# Fitting a nanobody to an AMP-binding protein

We began with a nanobody lying across a largely helical face of its target, the AMP-binding protein of Mangrovibacter phragmitis.

Starting nanobody: QVQLQESGGGLVQAGGSLRLSCAASGNTYSIYGMGWYRQAPGKEREFVAAIKWNGSTPYADSVKGRFTISRDNAKNTVYLQMNSLKPEDTAVYYCASDYLRYWGQGTQVTVSS

Target: MRIIDSQEHDELTQIALFWTASWKYPQWIAVKDSNHEISYGEQRDWMLRIVQFLKDEGVHAGDRFAIEPPPGFGLIASILAVQFIDAAYVPLNRNAPVARNSLILNDSQPRMIINESGHSNFAGFQAKSLYQMLWYLLLRIHY

Predicted starting complex, target first:
């Protein structure tokens, strides 16, 4: 990872570039997989749902979040959301040995693990379901 | 339901200034981004500026250096300070919230030569 001056970093960061594209080109396709074509505007909407969940959980700038594959529009939205709140993500490799992922978690001390199931195989760390985060605002609005 | 209320449009001479406001109400969630688009008669709607609650403020090239977007987080309100206005800035200016399906009704800005 390249370290860049903070002012240049703000304009060149992945989240800053994504933010700009989501307003300038909201109809362009940002994520495409076998089942989904998600525009920049739609990907921003998914990201912001996760942002609201994380803020309501009381997370702060500088917090770290472990993110478990596989990637898709929802997991990409979670990575973008973590960056949006000035936090950092720590990728977990599900194909790596448990001992290696445990070392990563113990070294980084993330606030939580984000994965599809919401279950953690790692003692001392909580996981939150990606789907709970994606649907967070829908559940609040309906009540 | 989110409602967006634009204000501050009007008629101004070239070189003049206007300040547009957009207030969000009725929302059950925090708004982390807002932006402005504009549409001149017979043209497609174009991006003007957007603001993230804690950083990045992208601008269209045609308005860089002349327009400044800012926000008041406590009021869920965003402002567009428009300086050095040109006749080509004449348009209906629309506010949009971070979820693209929420738009204001627009405010007319007319810049006379």
């Amino acid at each position: 990872m390249r370290i860049i001056d903070s002012q240049e970093h703000d304009e060149l960061t992945q989240i800053a570039l994504f933010w700009t594209a989501s307003w300038k080109y909201p109809q362009w396709i940002a994520v495409k997989d076998s089942n989904h074509e998600i525009s920049y505007g739609e990907q921003r909407d998914w990201m912001l749902r996760i942002v609201q969940f994380l803020k309501d959980e009381g997370v702060h700038a500088g917090d770290r979040f472990a993110i478990e594959p596989p990637p898709g529009f929802g997991l990409i939205a979670s990575i973008l959301a973590v960056q949006f709140i000035d936090a950092a993500y720590v990728p977990l490799n599900r194909n790596a040995p448990v001992a290696r992922n445990s070392l990563i978690l113990n070294d980084s001390q993330p606030r939580m693990i984000i994965n599809e199931s919401g279950h953690s195989n790692f003692a001392g760390f909580q996981a939150k379901s990606l789907y709970q985060m994606l649907w967070y605002l829908l559940l609040r609005i309906h009540y | 339901q989110v409602q967006l209320q634009e204000s501050g449009g009007g008629l101004v001479q070239a070189g003049g200034s206007l300040r547009l406001s957009c207030a969000a109400s009725g929302n059950t969630y925090s708004i982390y981004g807002m932006g402005w688009y504009r549409q001149a008669p017979g043209k497609e709607r174009e991006f003007v500026a957007a603001i993230k609650w804690n950083g990045s403020t992208p601008y269209a090239d045609s308005v860089k250096g002349r327009f400044t977007i800012s926000r008041d987080n406590a009021k869920n309100t965003v402002y567009l300070q428009m300086n050095s206005l040109k006749p080509e800035d004449t348009a209906v200016y629309y506010c949009a919230s971070d979820y693209l399906r929420y738009w204001g009704q627009g405010t007319q800005v007319t810049v006379s030569s």

Numbering runs sequentially along each chain, with no antibody scheme. In the nanobody's CDR1, Tyr29 and Tyr32 flanked target Gln52. CDR2 covered target Trp19 and Phe84, framework residues Tyr37 and Phe47 met target Trp23, and CDR3 lay along the target helix bearing Arg44, Asp45 and Leu48.

All structures and binding effects here were computed, and only experiments could confirm them. Each mutant was built from, and compared with, the best design so far: the incumbent.

## 1. Asn54→Ile/Ser56→Asn

In CDR2, Asn54 hydrogen-bonded to target Asp86, while Ser56 grazed target Ala16, Trp19 and Thr20. Here the substitutions sharply lowered predicted binding, and we kept the starting design. No reliable pose emerged. Asparagine often suits tight turns, so a branched isoleucine may have strained the loop.

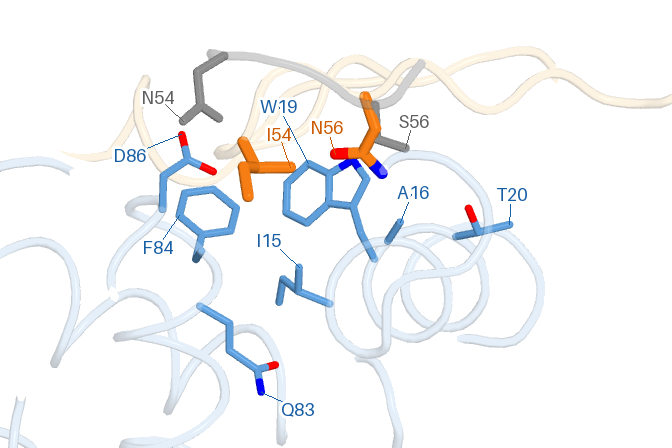
Ser56→Asn/Asn54→Ile on the earlier pose, with old side chains gray, new ones orange, and target residues, including Trp19 and Asp86, blue. In every panel, a dashed line is a polar contact in that particular model; the discussion ignores those that don't recur across predictions.

## 2. Tyr29→Ser/Asp98→Glu

Tyr29 rested against target Gln52 and Leu137; Asp98 touched target Leu48 and made a backbone hydrogen bond to target Arg44. Given these substitutions, the mutant was expected to fall far short of the incumbent in binding. Its placement was uncertain, though losing a ring or lengthening the acid could have spoiled the fit.

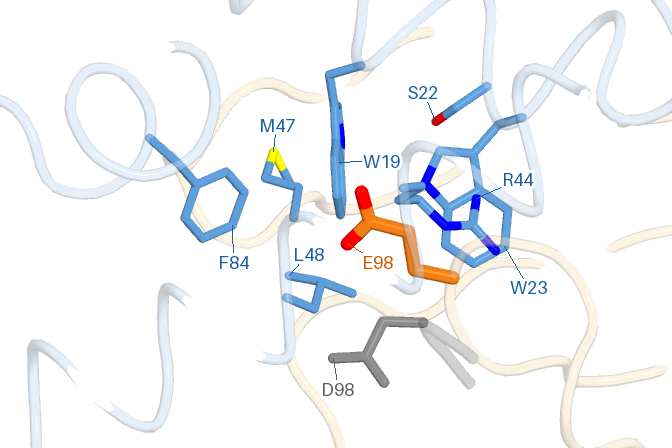
Asp98→Glu on the earlier pose, near target Trp19, Trp23, Arg44 and Leu48.

## 3. Ser56→Pro/Tyr99→Phe

Ser56 only skimmed the surface, whereas Tyr99 lay against target Asp45, Arg49 and Leu137. Predicted affinity was greatly improved, and this mutant became the incumbent.

Pro56 settled against target Ala16, and Phe99 added target Leu48 to the old ring's partners. Binder Tyr29 gained hydrogen bonds to target Asp56 and Arg140, while binder Thr28, Ser30 and Asn54 lost theirs. Proline may have stiffened CDR2 while supplying nonpolar contact, but neither substitution was tested alone.

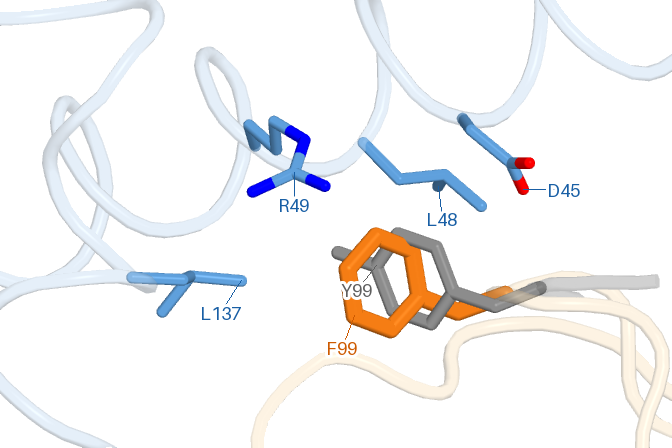
Tyr99→Phe among target Asp45, Leu48, Arg49 and Leu137.

## 4. Ala50→Arg/Pro58→Asn

Ala50 sat against target Trp23, and Pro58 against target Trp19 and Thr20. The binder with this pair was predicted to underperform the incumbent badly. It found no convincing pose, perhaps because these tryptophans suited compact, nonpolar neighbours better than a long cation and an amide.

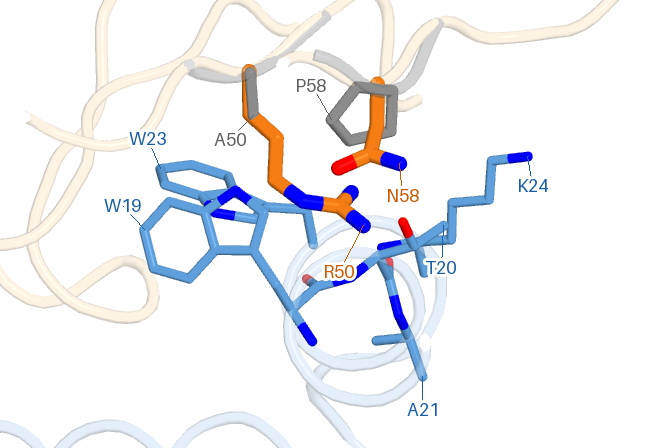
Ala50→Arg/Pro58→Asn on the earlier pose, beside target Trp19, Thr20 and Trp23.

## 5. Tyr29→His/Gly35→Ser/Ala50→Pro

Tyr29 now touched target Gln52 and Leu137 and hydrogen-bonded to target Asp56 and Arg140; Gly35 and Ala50 bordered target Trp23. The trio appeared detrimental to modelled binding.

His29 kept only the Arg140 bond, while Ser35 and Pro50 both met Trp23. The nanobody shifted, bringing its Trp53 onto target Ile15, Ala16 and Trp19 but costing its Tyr32 contacts with target Leu48, Gln52 and Phe84. The CDR1 losses probably outweighed the gains.

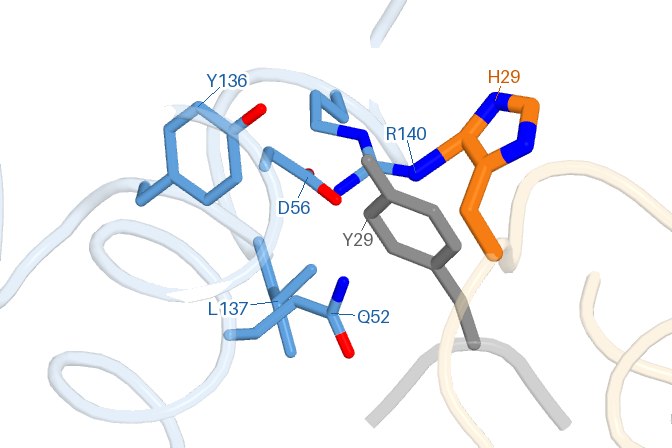
Tyr29→His near target Gln52, Asp56, Leu137 and Arg140.

## 6. Tyr32→Gly/Phe99→Tyr/Arg101→Ser

Tyr32 spanned target Leu48, Val51, Gln52, Lys55 and Phe84, and Phe99 lay by target Leu48 and Arg49. Arg101 formed a salt bridge with target Asp45 but sat near target Arg44, a like charge. Here the substitutions raised predicted binding, and all were carried forward.

Gly32 made little contact, but its neighbour Ile31 now nestled against target Leu48, Val51 and Gln52. Tyr99 hydrogen-bonded to target Arg49 and Ser101 to target Arg44, although binder Tyr29 lost its hydrogen bonds. Room for Ile31, new polar contacts and relief from repulsion could each have helped. Notice that removing a well-connected side chain can let a neighbour take over.

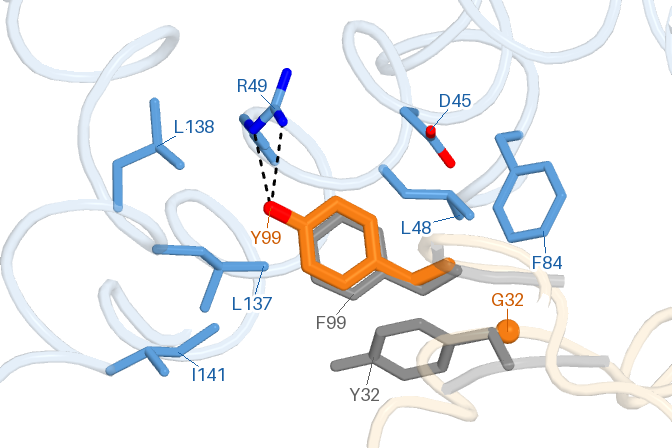
Phe99→Tyr/Tyr32→Gly with target Leu48, Arg49, Phe84 and Leu137.

## 7. Gly32→Ile/Asn54→Arg/Leu100→Glu

Gly32 lay lightly by target Leu48 and Phe84, Asn54 brushed target Asp86, and Leu100's backbone hydrogen-bonded to target Asp45. Given this set, binding was expected to fall well below the incumbent's. No dependable pose resulted. Isoleucine may have crowded binder Ile31, and glutamate may have been repelled by Asp45.

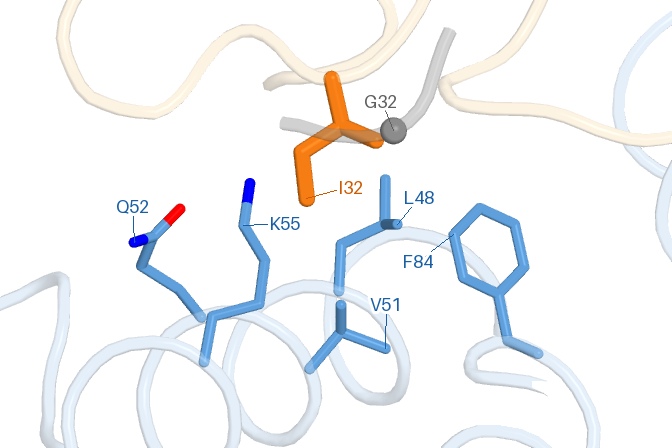
Gly32→Ile near target Leu48, Val51, Lys55 and Phe84.

## 8. Gly35→Pro/Ala96→Gly/Tyr99→Asp

Gly35 and Ala96 just reached target Trp23, while Tyr99 covered target Asp45, Leu48, Arg49 and Leu137. Computed affinity was severely compromised, and the binding geometry was unresolved. Plausibly, aspartate gave up the ring's packing and put an acid beside Asp45, while proline disturbed a nanobody strand.

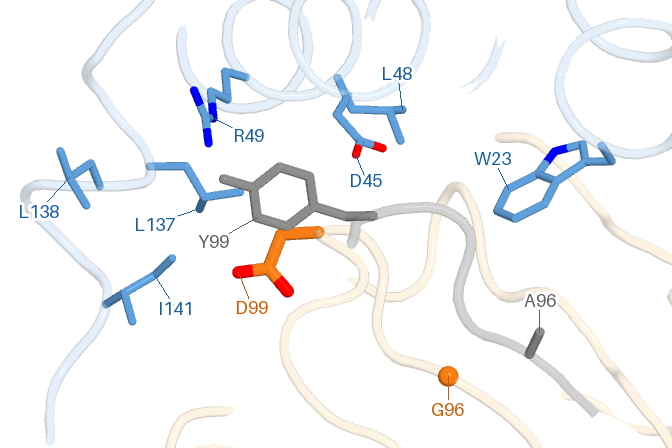
Tyr99→Asp/Ala96→Gly with target Trp23, Asp45, Arg49 and Leu137.

## 9. Gly32→Val/Tyr59→Asp

Gly32 hardly touched target Phe84 and its surroundings, and Tyr59 grazed target Lys24. The binder with both substitutions was predicted to trail the incumbent by a wide margin.

Val32 engaged Phe84, and Asp59 stayed peripheral. Binder Tyr29 regained target Gln52 and Asp56, but binder Ile31 lost target Leu48, Val51 and Gln52. As with isoleucine, a branched side chain at position 32 may have denied Ile31 its place.

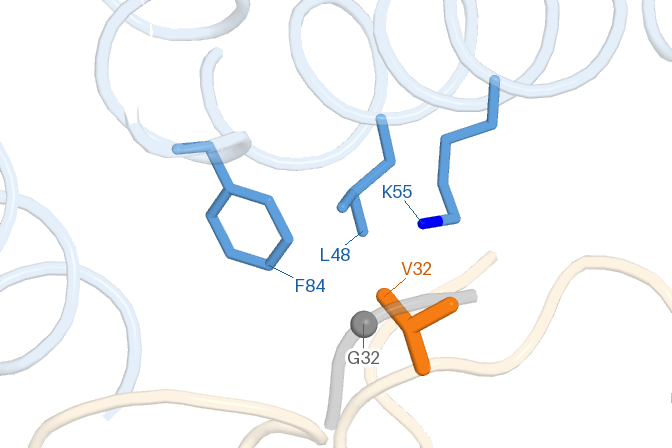
Gly32→Val beside target Leu48, Lys55 and Phe84.

## 10. Gly35→Met/Ile51→Leu/Asn54→Lys

The original residues made only glancing contact, with target Trp23, Trp19 and Asp86 respectively. Here the substitutions steeply lowered modelled binding, leaving no trustworthy contacts to explain why. Methionine may simply have needed more room than glycine left.

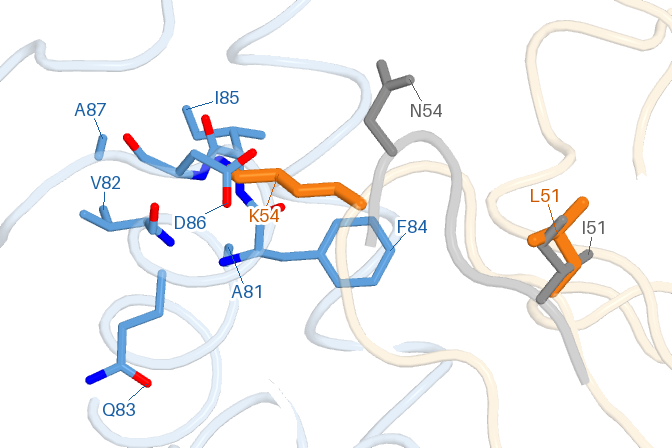
Asn54→Lys/Ile51→Leu on the earlier pose, near target Phe84 and Asp86.

## 11. Lys52→Met/Tyr99→Phe/Ser101→Arg

Lys52 lay against target Trp19 and Phe84, hydrogen-bonding to the latter's backbone. Tyr99 and Ser101 bonded to target Arg49 and Arg44 respectively. Given these changes, the mutant was expected to bind far less well than the incumbent.

The pose moved, taking Met52 to target Tyr131 and Trp135 and Phe99 to target Asp45, Trp46 and Arg49. Arg101 recovered its salt bridge with Asp45, again uncomfortably near Arg44. Since Phe99 and Arg101 had both served in an earlier incumbent, losing the lysine was the likeliest cause of the move.

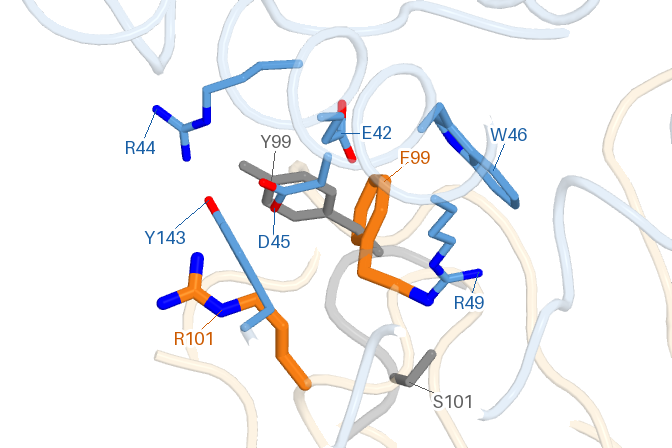
Tyr99→Phe/Ser101→Arg near target Arg44, Asp45, Trp46 and Arg49, with the old binder laid onto the new pose.

## 12. Met34→Pro/Asn54→Asp

Met34 scarcely reached target Trp23, and Asn54 lay loosely by target Asp86. The pair appeared highly detrimental to computed binding. The nanobody repositioned, and neither new residue held a lasting contact. Proline may have distorted the strand supporting CDR1, and aspartate may have repelled Asp86.

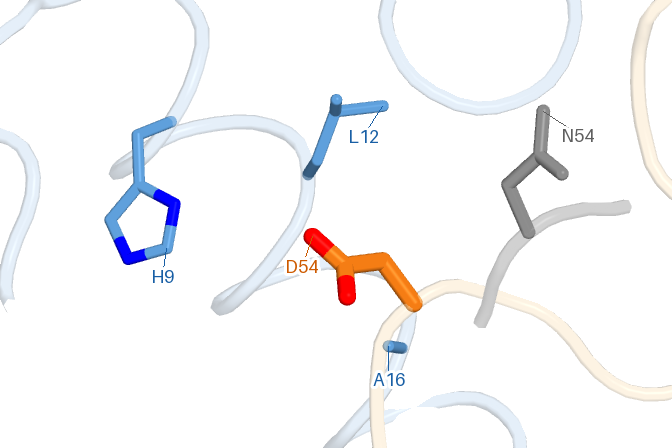
Asn54→Asp with target His9, Leu12 and Ala16, the old binder laid onto the new pose.

## 13. Tyr29→Phe/Lys52→Leu

Tyr29 now leaned on target Ile141, and Lys52 still hydrogen-bonded to the backbone of target Phe84. Predicted affinity was heavily compromised. Phe29 had no stable partner, while Leu52 kept the packing against target Trp19 and Phe84 without the hydrogen bond. Together with the methionine mutant, this suggested that lysine's charged tip mattered alongside its nonpolar stem.

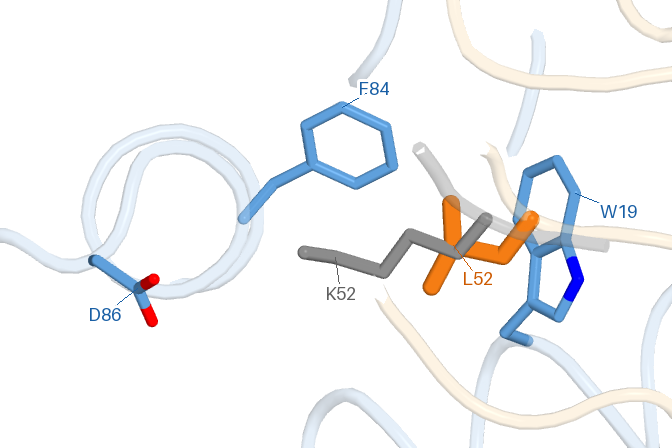
Lys52→Leu beside target Trp19, Phe84 and Asp86.

## 14. Met34→Phe/Ala50→Phe

Both original residues adjoined target Trp23, Met34 faintly and Ala50 snugly. The binder with these phenylalanines was modelled as greatly underperforming the incumbent, and could not be placed with confidence. Like arginine before it, a ring at position 50 was probably too bulky.

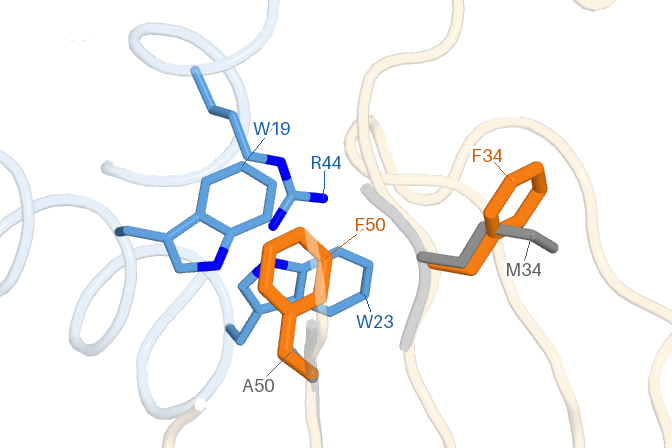
Ala50→Phe/Met34→Phe on the earlier pose, near target Trp19, Trp23 and Arg44.

## 15. Ser97→Trp/Tyr99→Trp

Ser97 brushed target Trp23 and Arg44, while Tyr99 occupied the patch around target Arg49 and Leu137. These substitutions appeared very damaging to predicted binding. No clear pose survived; the larger rings may have overfilled the space between CDR3 and the target.

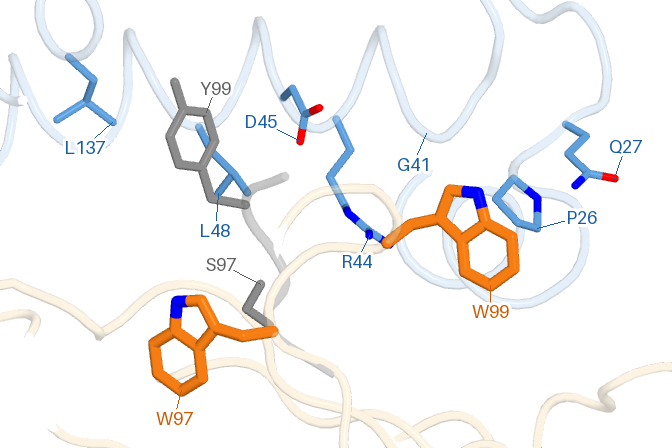
Tyr99→Trp/Ser97→Trp on the earlier pose, near target Arg44, Asp45, Leu48 and Leu137.

## 16. Pro58→Ala/Tyr99→His

Pro58 rested on target Trp19 and Thr20, and Tyr99 reached from target Asp45, Leu48 and Arg49 to Leu137. Here the pair lowered computed binding.

Ala58 retained only Thr20, and His99 only Leu137. A shifted pose brought new CDR2 contacts with target Trp19, Phe84 and Asp86, but binder Ile31 lost its bond to target Lys55 and its packing against Leu137, and binder Pro56 left target Ala16. The smaller side chains presumably filled their sites less well.

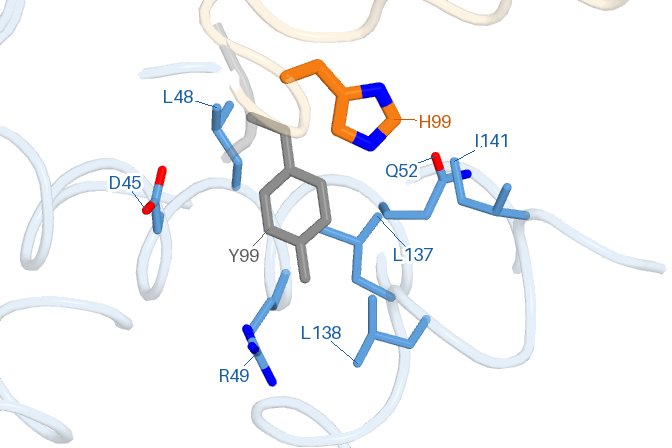
Tyr99→His with target Asp45, Leu48, Arg49 and Leu137.

## 17. Gly33→Met/Asn54→Ser

Gly33 skirted target Trp19, and Asn54 skirted target Asp86. Given these substitutions, binding was expected to fall far short of the incumbent's. Without a credible pose the cause remained uncertain, but glycine may have provided necessary clearance beside the tryptophan.

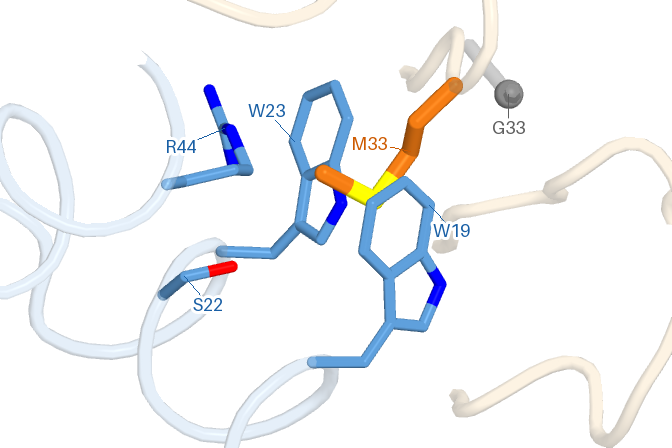
Gly33→Met on the earlier pose, near target Trp19, Ser22, Trp23 and Arg44.

## 18. Ile31→Phe/Tyr99→Ser/Leu100→Pro

Ile31 fitted against target Leu48, Val51, Gln52 and Leu137, with a backbone bond to target Lys55. Tyr99 engaged target Arg49 and its neighbours, and Leu100's backbone bonded to target Asp45. Modelled affinity was badly compromised.

In an altered pose, Phe31 merely grazed Lys55, Ser99 touched Asp45 and Leu48, and Pro100 held no steady contact. Binder Lys52 also lost its hydrogen bond. Phenylalanine may have been too large and serine too small, while proline lacked a backbone hydrogen to donate.

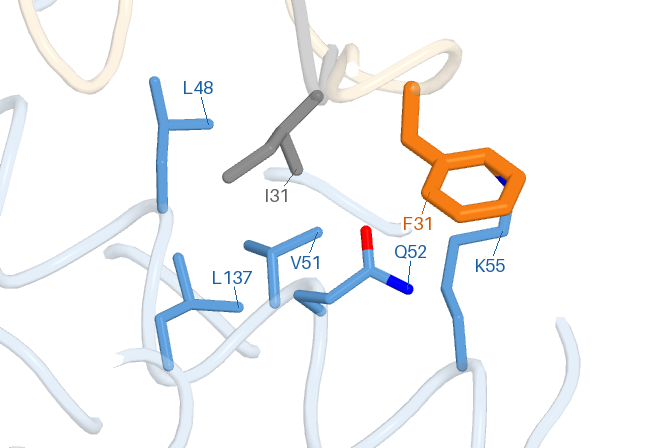
Ile31→Phe with target Leu48, Val51, Gln52, Lys55 and Leu137.

## What this target asked of a binder

The best design was mutant 6, predicted to bind far better than the start. It carried Tyr32→Gly/Ser56→Pro/Arg101→Ser, with position 99 back at tyrosine, and its interface was modelled with confidence.

Final nanobody: QVQLQESGGGLVQAGGSLRLSCAASGNTYSIGGMGWYRQAPGKEREFVAAIKWNGPTPYADSVKGRFTISRDNAKNTVYLQMNSLKPEDTAVYYCASDYLSYWGQGTQVTVSS

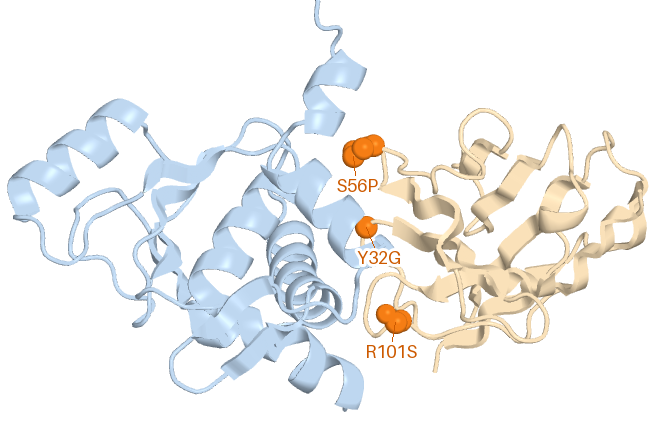
The final complex, with the target pale blue, the binder pale orange, and side chains differing from the start as orange spheres.

Because substitutions always came in groups, the preferences at individual positions remained inferences. The predictions favored binder Ile31 against target Leu48 and Val51, with glycine next door to leave it room. Around target Trp19 and Trp23, they favored the binder's compact Gly33, Gly35, Ala50 and Pro58, alongside its aromatic Tyr37 and Phe47, which were never varied. They also favored Lys52 reaching the backbone of target Phe84, Pro56 against target Ala16, a tyrosine or phenylalanine ring at 99, and a small polar residue at 101 beside target Arg44.

The predictions disfavored mutants that crowded the target's tryptophans, put branched side chains at binder position 32, set acids beside target Asp45, replaced binder Asn54, or traded binder Lys52 for a purely nonpolar residue.